# Designing a minibinder for a glutamine amidotransferase

How can a small helical protein grip a surface that mixes nonpolar side chains, exposed backbone and charges of both signs? This site on an Actinomycetes glutamine amidotransferase poses that problem, since any polar group buried in binding needs a partner to replace the water it loses.

Target sequence: MTGPLAVVVPQRLSTGADPRIVAANRLFDLIVGLVEEAGLVPIVTDDPDYPLDDVGGVVLPGGGDVNPRRYGCTSSAAVYDVNDDQDHLDFTLTARARDARLPILGICRGAQVLNVAYGGDLHVDLPPGSVDHGGAVFSWHPVHLVPDTRVGAAHGMDQLVVASAHHQAVAVLGAGLIPTASAQDGLIEAFEAETGWIVAIQWHPEAPGVARHLQQAPFRAFADAVAQTSLGKVSAQGEDS

Starting binder, with two helices and 66 residues: DDDGLSPAGRTRRIRRALRAWLEILKYHYKAGDIDRDAYEHNMADLRRQLRRHPRIERELEDLLDD

Computed backbone of the complex, before any changes:
Amino acid sequence: MTGPLAVVVPQRLSTGADPRIVAANRLFDLIVGLVEEAGLVPIVTDDPDYPLDDVGGVVLPGGGDVNPRRYGCTSSAAVYDVNDDQDHLDFTLTARARDARLPILGICRGAQVLNVAYGGDLHVDLPPGSVDHGGAVFSWHPVHLVPDTRVGAAHGMDQLVVASAHHQAVAVLGAGLIPTASAQDGLIEAFEAETGWIVAIQWHPEAPGVARHLQQAPFRAFADAVAQTSLGKVSAQGEDS
Amino acid sequence: DDDGLSPAGRTRRIRRALRAWLEILKYHYKAGDIDRDAYEHNMADLRRQLRRHPRIERELEDLLDD
């Protein structure tokens, strides 16, 4: 592996004039840009069977709501933009990337997909509380980062003010995940897997108005993990043969 | 391993993260940032994660019962 490493970014499949869908699709483009800035080659695909043999990782972007049936819950009037093809794409690539032991970075909806993939569930619609988590427009609130975690190390600080736009969130954290950031209301804002490099953040690092180095921090950590995992696989394969 | 951690290094990371998470929850509850229902929900979730790590759960038992 001598050239830039490729990573898969599953395409957003929802279209139309709903401002939340338009905003999510714009944020998707910003995530792809940050992947490129981290020195990776983003492969945008709508193929859940896209070959992962030469792929170094997966980035799960934001988007509409996961179908509540995927985590054993009944829907709510607040649920929007449920797209079963989007769920199929995102969950299939997640499962295949996990089986291949690839680094995964999940952002907003992508964090929720990761939690559900580990057997967790979501608040279908967040109850009123002391922290405004945003929606159609960003809200800005602090998160506390757990020290000695992947997200804590990526930012080099214990507290971060983040751009937030979500009405759902982790309720029951999936088995094999550990929480790594919280909002003041106790909501989980980041988590990571016990094994492998799988990191999820509920906020939007890609959002306009976030300081540039904080936009880049999770993507740089991801790129480092992609590079290290790629080198480890080459070394182990050579040793076995 | 594919994440660059030994089994012991992985366990130390998990222990530190779960302990820190518990301390964050207790801090926010004592500060009045979260109510009793939110606190109990998060504590139940943490106990589910700790059941996967019985040694860590025993180390934290006094804090969990507080």

All structures and all gains or losses in binding are computed, with no measurement to confirm them. Each design mutates the incumbent, the best binder so far, and is compared with it.

## Design 1: phenylalanine in place of Leu5

What does an aromatic ring do in the binder's opening loop?

Prediction: The mutation is expected to be damaging. Leucine only grazes the target's Arg150, whereas phenylalanine packs against it. However, binder Asp2 loses its packing and salt bridge with target Arg101, which may outweigh the gain. The starting binder remains the incumbent.

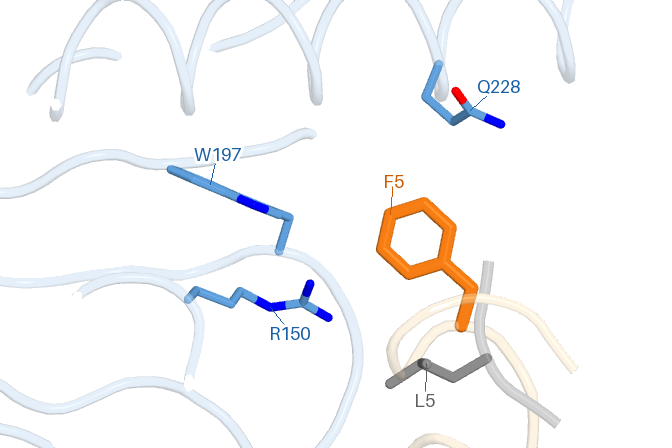
Phenylalanine in place of Leu5 near target Arg150, Trp197 and Gln228, with the old side chain gray, the new one orange and target residues blue. The close-ups each come from a single predicted structure, whose polar contacts are dashed; a bond that most other predictions lack is treated as absent in the text.

## Design 2: alanine in place of Asp1, leucine in place of Asp3

How does this loop fare with less negative charge?

Prediction: The pair is predicted to be damaging and is dropped. Position 1 loses a faint contact with target Arg101. Leu3 packs against target Trp197, Gln228 and Thr229, giving up aspartate's salt bridge to Arg150 and hydrogen bond to the Gly196 backbone. Binder Asp2 also releases Arg101. Nonpolar packing seems a poor substitute, though neither mutation is isolated.

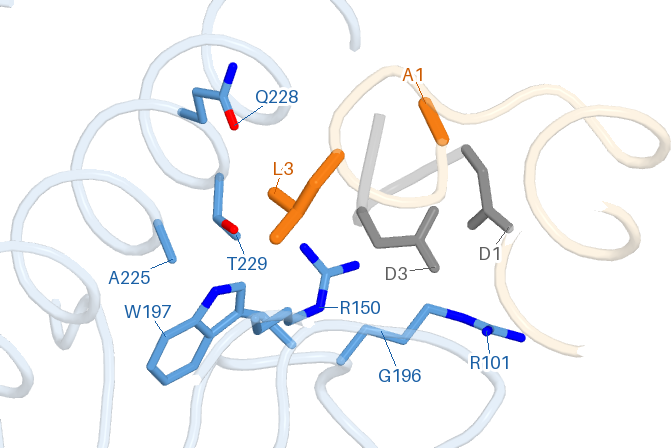
Alanine in place of Asp1 and leucine in place of Asp3, with target Arg101, Arg150, Gly196 and Trp197.

## Design 3: leucine in place of Ile14

Are these isomers interchangeable in the first helix?

Prediction: This swap is predicted to be severely damaging, so isoleucine stays. Ile14 packs against target Ile178 and Glu194, while the leucine version yields no reliable bound arrangement. Branching close to the backbone may matter, but there are no new contacts to test that idea.

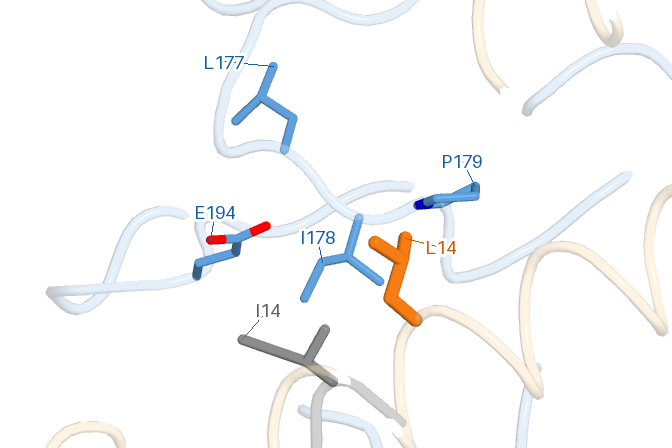
Leucine in place of Ile14, with target Ile178 and Glu194.

## Design 4: leucine in place of Arg10

What follows when this first-helix position becomes nonpolar?

Prediction: Leucine is expected to be highly damaging and is discarded. Arg10 hydrogen-bonds to the backbone of target Glu194 and rests against Glu194 and Thr195. The mutant cannot be placed with confidence, perhaps because leucine's side chain cannot donate a hydrogen bond.

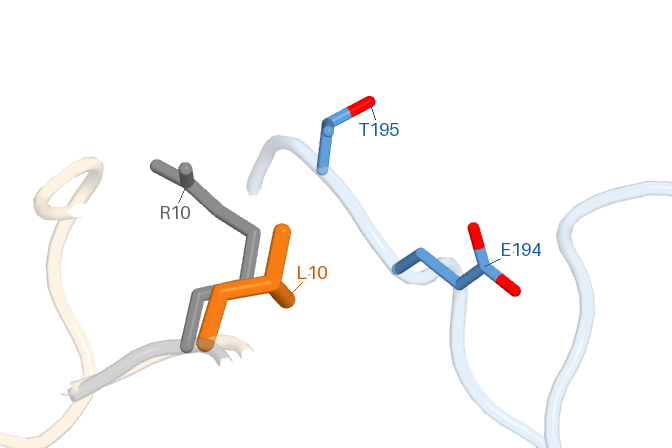
Leucine in place of Arg10, with target Glu194 and Thr195.

## Design 5: phenylalanine in place of Trp21

How does a smaller aromatic fare midway along the first helix?

Prediction: The mutation is predicted to be advantageous. Both rings pack against target Pro179, Ala181 and Ser182, but phenylalanine trades Ile188 for Val146. A compact, wholly nonpolar ring may suit this patch better, even though binder Asp2 loses its salt bridge and Asp3 leaves target Gly196. This design becomes the incumbent.

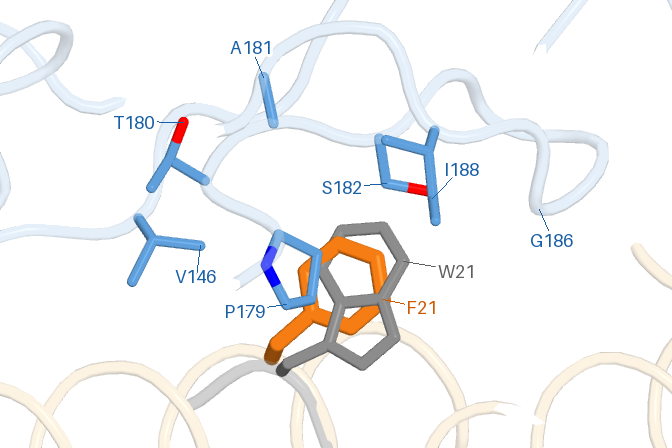
Phenylalanine in place of Trp21, with target Val146, Pro179, Ser182 and Ile188.

## Design 6: asparagine in place of Asp3, glutamate in place of Arg48

What comes of changing charges in both the opening loop and the second helix?

Prediction: Together these are expected to be very damaging, and neither is kept. Neutral Asn3 forfeits the salt bridge to target Arg150, merely brushing it and Trp197. Glu48 loses arginine's packing against target Val172. Either loss could contribute.

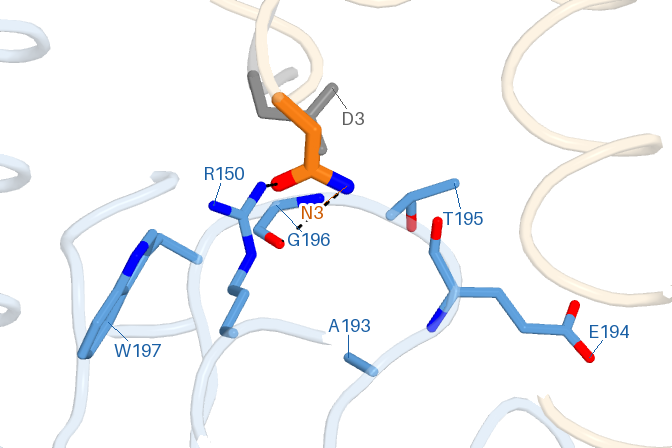
Asparagine in place of Asp3, with target Arg150 and Trp197.

## Design 7: isoleucine in place of Arg52

How does a branched hydrocarbon fare at the end of the second helix?

Prediction: Isoleucine is predicted to be strongly damaging, and the incumbent stands. Arg52 packs against target Ala175 and forms a salt bridge with Glu194, while Ile52 only skims Val172 and Leu173. The binder shifts: its Arg16 and Ala17 gain contacts, but Arg10 leaves target Thr195 and Ile14 leaves Glu194. That rearrangement may matter more than the missing salt bridge.

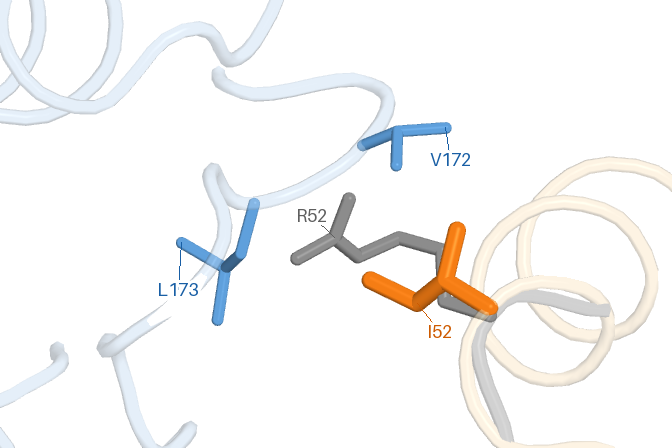
Isoleucine in place of Arg52, with the old binder overlaid on the new pose beside target Val172 and Leu173.

## Design 8: isoleucine in place of Ala17, arginine in place of Gln49

What does a larger side chain on each helix do?

Prediction: The pair is predicted to be tolerated, with essentially no change. Ile17 packs against target Val146, Thr149 and Ile178, which alanine hardly reaches. Arg49 keeps glutamine's hydrogen bonds to the target backbone at Leu173 and Gly174, adds another at Leu177, and packs against Leu173 and Ile178. The extra contacts do not explain the flat result. Neither mutation is carried forward.

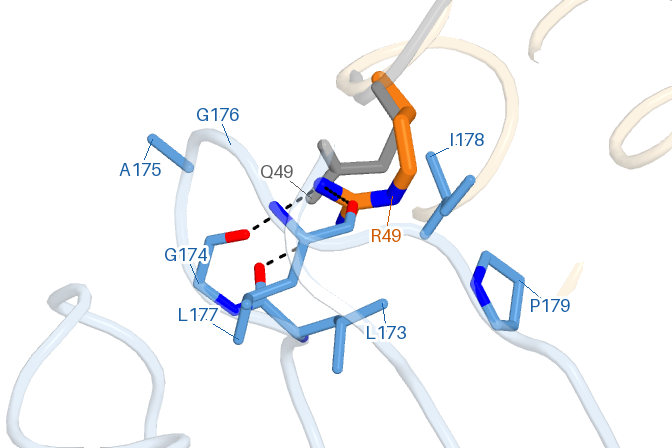
Arginine in place of Gln49, with target Leu173, Gly174, Leu177 and Ile178.

## Design 9: proline in place of Arg48

How does the second helix respond to proline?

Prediction: The computed effect is damaging, so arginine stays. Packing against target Val172 disappears, as do hydrogen bonds from binder His41 and Asn42 to the target backbone. Proline lacks a backbone NH and may distort the helix, spreading the loss.

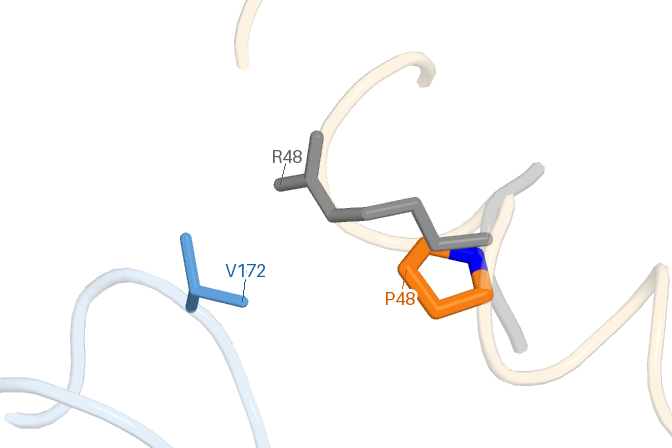
Proline in place of Arg48, with target Val172.

## Design 10: tyrosine in place of His41

Can one polar ring stand in for another in the second helix?

Prediction: Tyrosine is expected to be severely damaging and is rejected. Both residues pack against target Ala171 and hydrogen-bond to its backbone. Binder Asp45 does lose its packing against target Val172, but the contacts hardly account for so large a penalty.

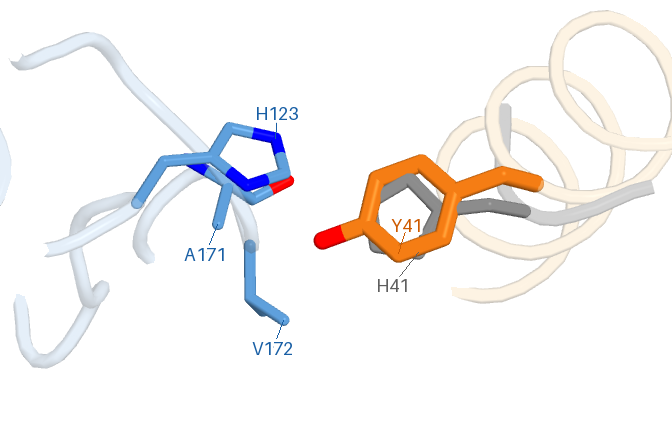
Tyrosine in place of His41, with target His123, Ala171 and Val172.

## Design 11: phenylalanine in place of Ile24

What does an aromatic ring do late in the first helix?

Prediction: This mutation is predicted to be highly advantageous, making a new incumbent. Isoleucine packs only against target His144, whereas phenylalanine also covers Ser182, Ala183 and Gln184. The broad ring plausibly fills unused space. Binder Phe21 gives up target Val146 and Ser182, while Asp3 gains hydrogen bonds with Arg150 and Gly196.

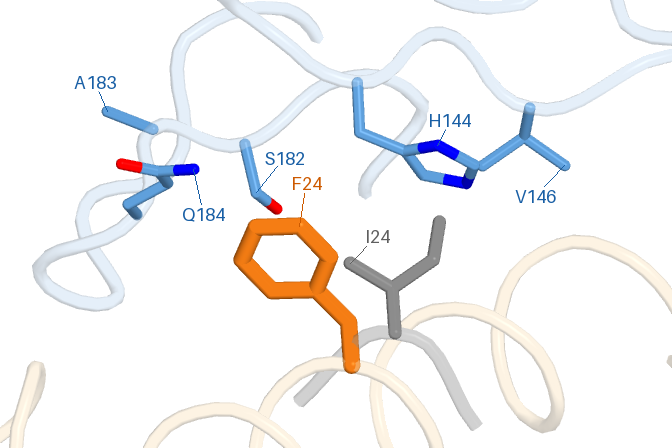
Phenylalanine in place of Ile24, with target His144, Ser182, Ala183 and Gln184.

## Design 12: leucine in place of Phe24

How does leucine compare at the same position?

Prediction: It is expected to be very damaging, so Phe24 stays. Like isoleucine, leucine reaches only target His144, and binder Phe21 resumes its contact with Ser182. Both aliphatic residues trail far behind, suggesting that the ring's reach and flat shape matter beyond hydrophobicity.

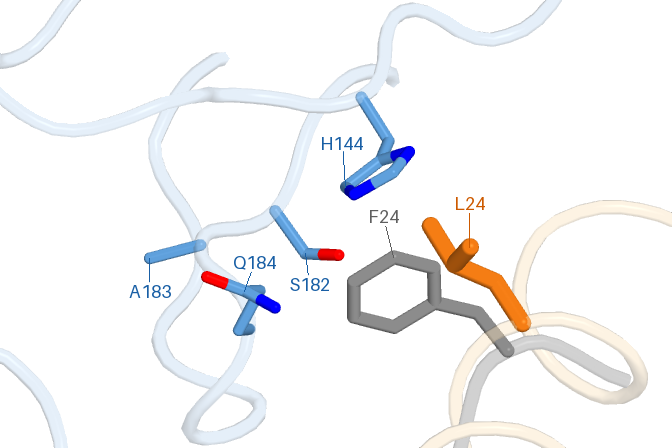
Leucine in place of Phe24, with target His144, Ser182, Ala183 and Gln184.

## Design 13: methionine in place of Arg13

What happens when this first-helix side chain stays long but loses its charge?

Prediction: Methionine is predicted to be strongly damaging and is dropped. It keeps arginine's packing against target Thr149 and Glu192, adds Ile178, and removes a like charge near Arg150. Yet the salt bridge to Glu192 is gone, and that pairing appears to be worth more than the gains.

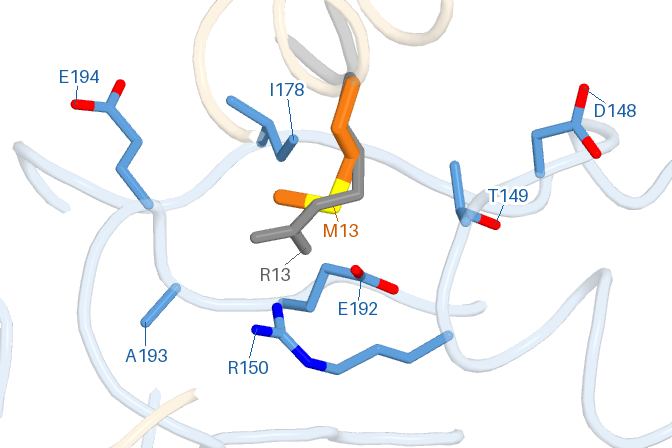
Methionine in place of Arg13, with target Thr149, Arg150, Ile178 and Glu192.

## Design 14: asparagine in place of Asp45, aspartate in place of Arg52

What is the effect of moving a negative charge along the second helix?

Prediction: The combination is predicted to be advantageous and becomes the incumbent. Asn45 keeps the hydrogen bond to the backbone of target Leu173 and adds another to Ala171, though it stops packing against Val172. An amide can donate to backbone carbonyls, as a carboxylate cannot. Asp52 makes no lasting contact, so arginine's salt bridge to target Glu194 seems dispensable here. Neither mutation can be credited alone.

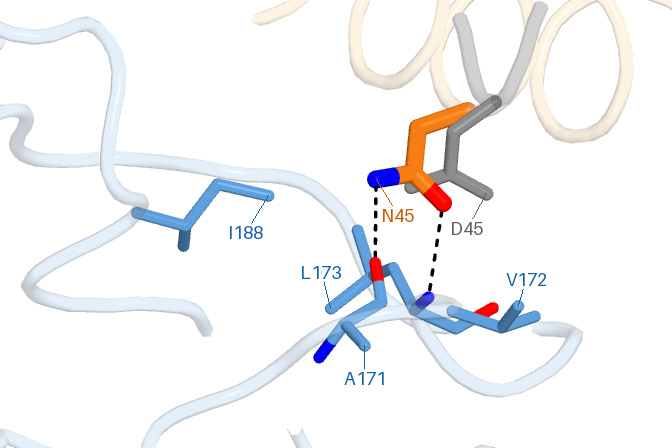
Asparagine in place of Asp45, with target Ala171, Val172 and Leu173.

## Design 15: valine in place of Leu25, tyrosine in place of His53

How do a shorter first-helix residue and a larger loop residue fare together?

Prediction: The pair is expected to be damaging, leaving the incumbent unchanged. Val25 loses leucine's slight contact with target Gly186. Tyr53, like histidine, packs against and hydrogen-bonds to target Glu194. Binder Arg13 loses its hydrogen bond to the backbone of target Ala193, a possible cause that cannot be assigned to either mutation.

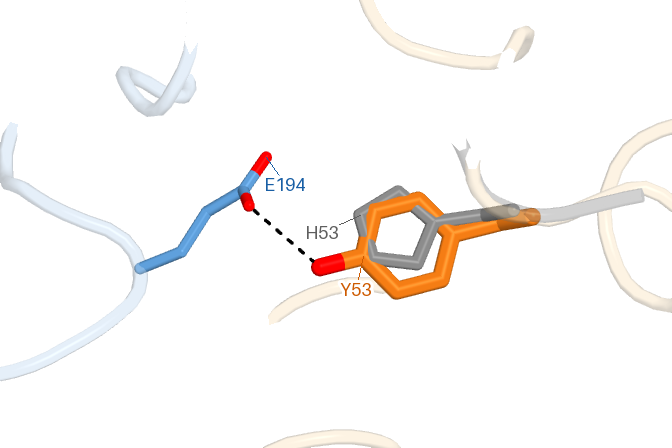
Tyrosine in place of His53, with target Glu194.

## The overall best design

Design 14 carries Phe21, Phe24, Asn45 and Asp52. It is predicted to bind far better than the starting binder, with a confidently modelled interface.

Final sequence: DDDGLSPAGRTRRIRRALRAFLEFLKYHYKAGDIDRDAYEHNMANLRRQLRDHPRIERELEDLLDD

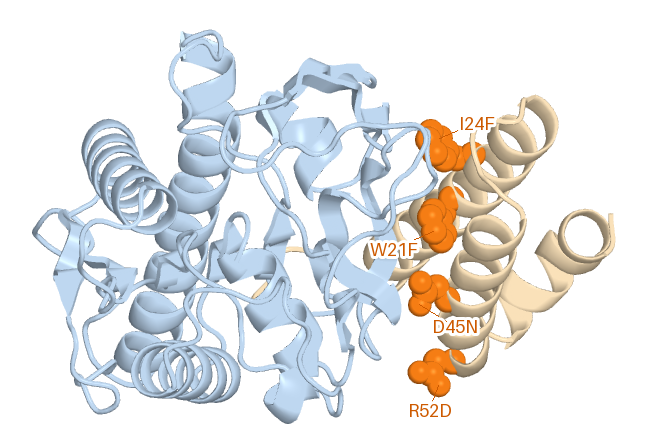
The final complex, with the target pale blue, the binder pale orange and the side chains that differ from the start as orange spheres.

## What this target wants from a binder

The predictions favor a first helix with closely fitted nonpolar side chains: phenylalanine at 24 over target His144 and Ser182 to Gln184, phenylalanine at 21 against Pro179 and Ile188, and isoleucine at 14 against Ile178. Beside these, they favor arginine at 10 for the target's Glu194 backbone and at 13 for Glu192. An acidic opening loop appears to suit target Arg101 and Arg150.

On the second helix, the favored His41, Asn45 and Gln49 hydrogen-bond to exposed target backbone between Ala171 and Leu177, while Arg48 covers Val172. Position 52 need not touch the target, at least alongside Asn45.

The predictions argue against leucine at 10, 14 or 24, methionine at 13, tyrosine at 41, proline at 48 and isoleucine at 52. Extra packing alone is no guarantee of a predicted gain, especially when it displaces a polar partner.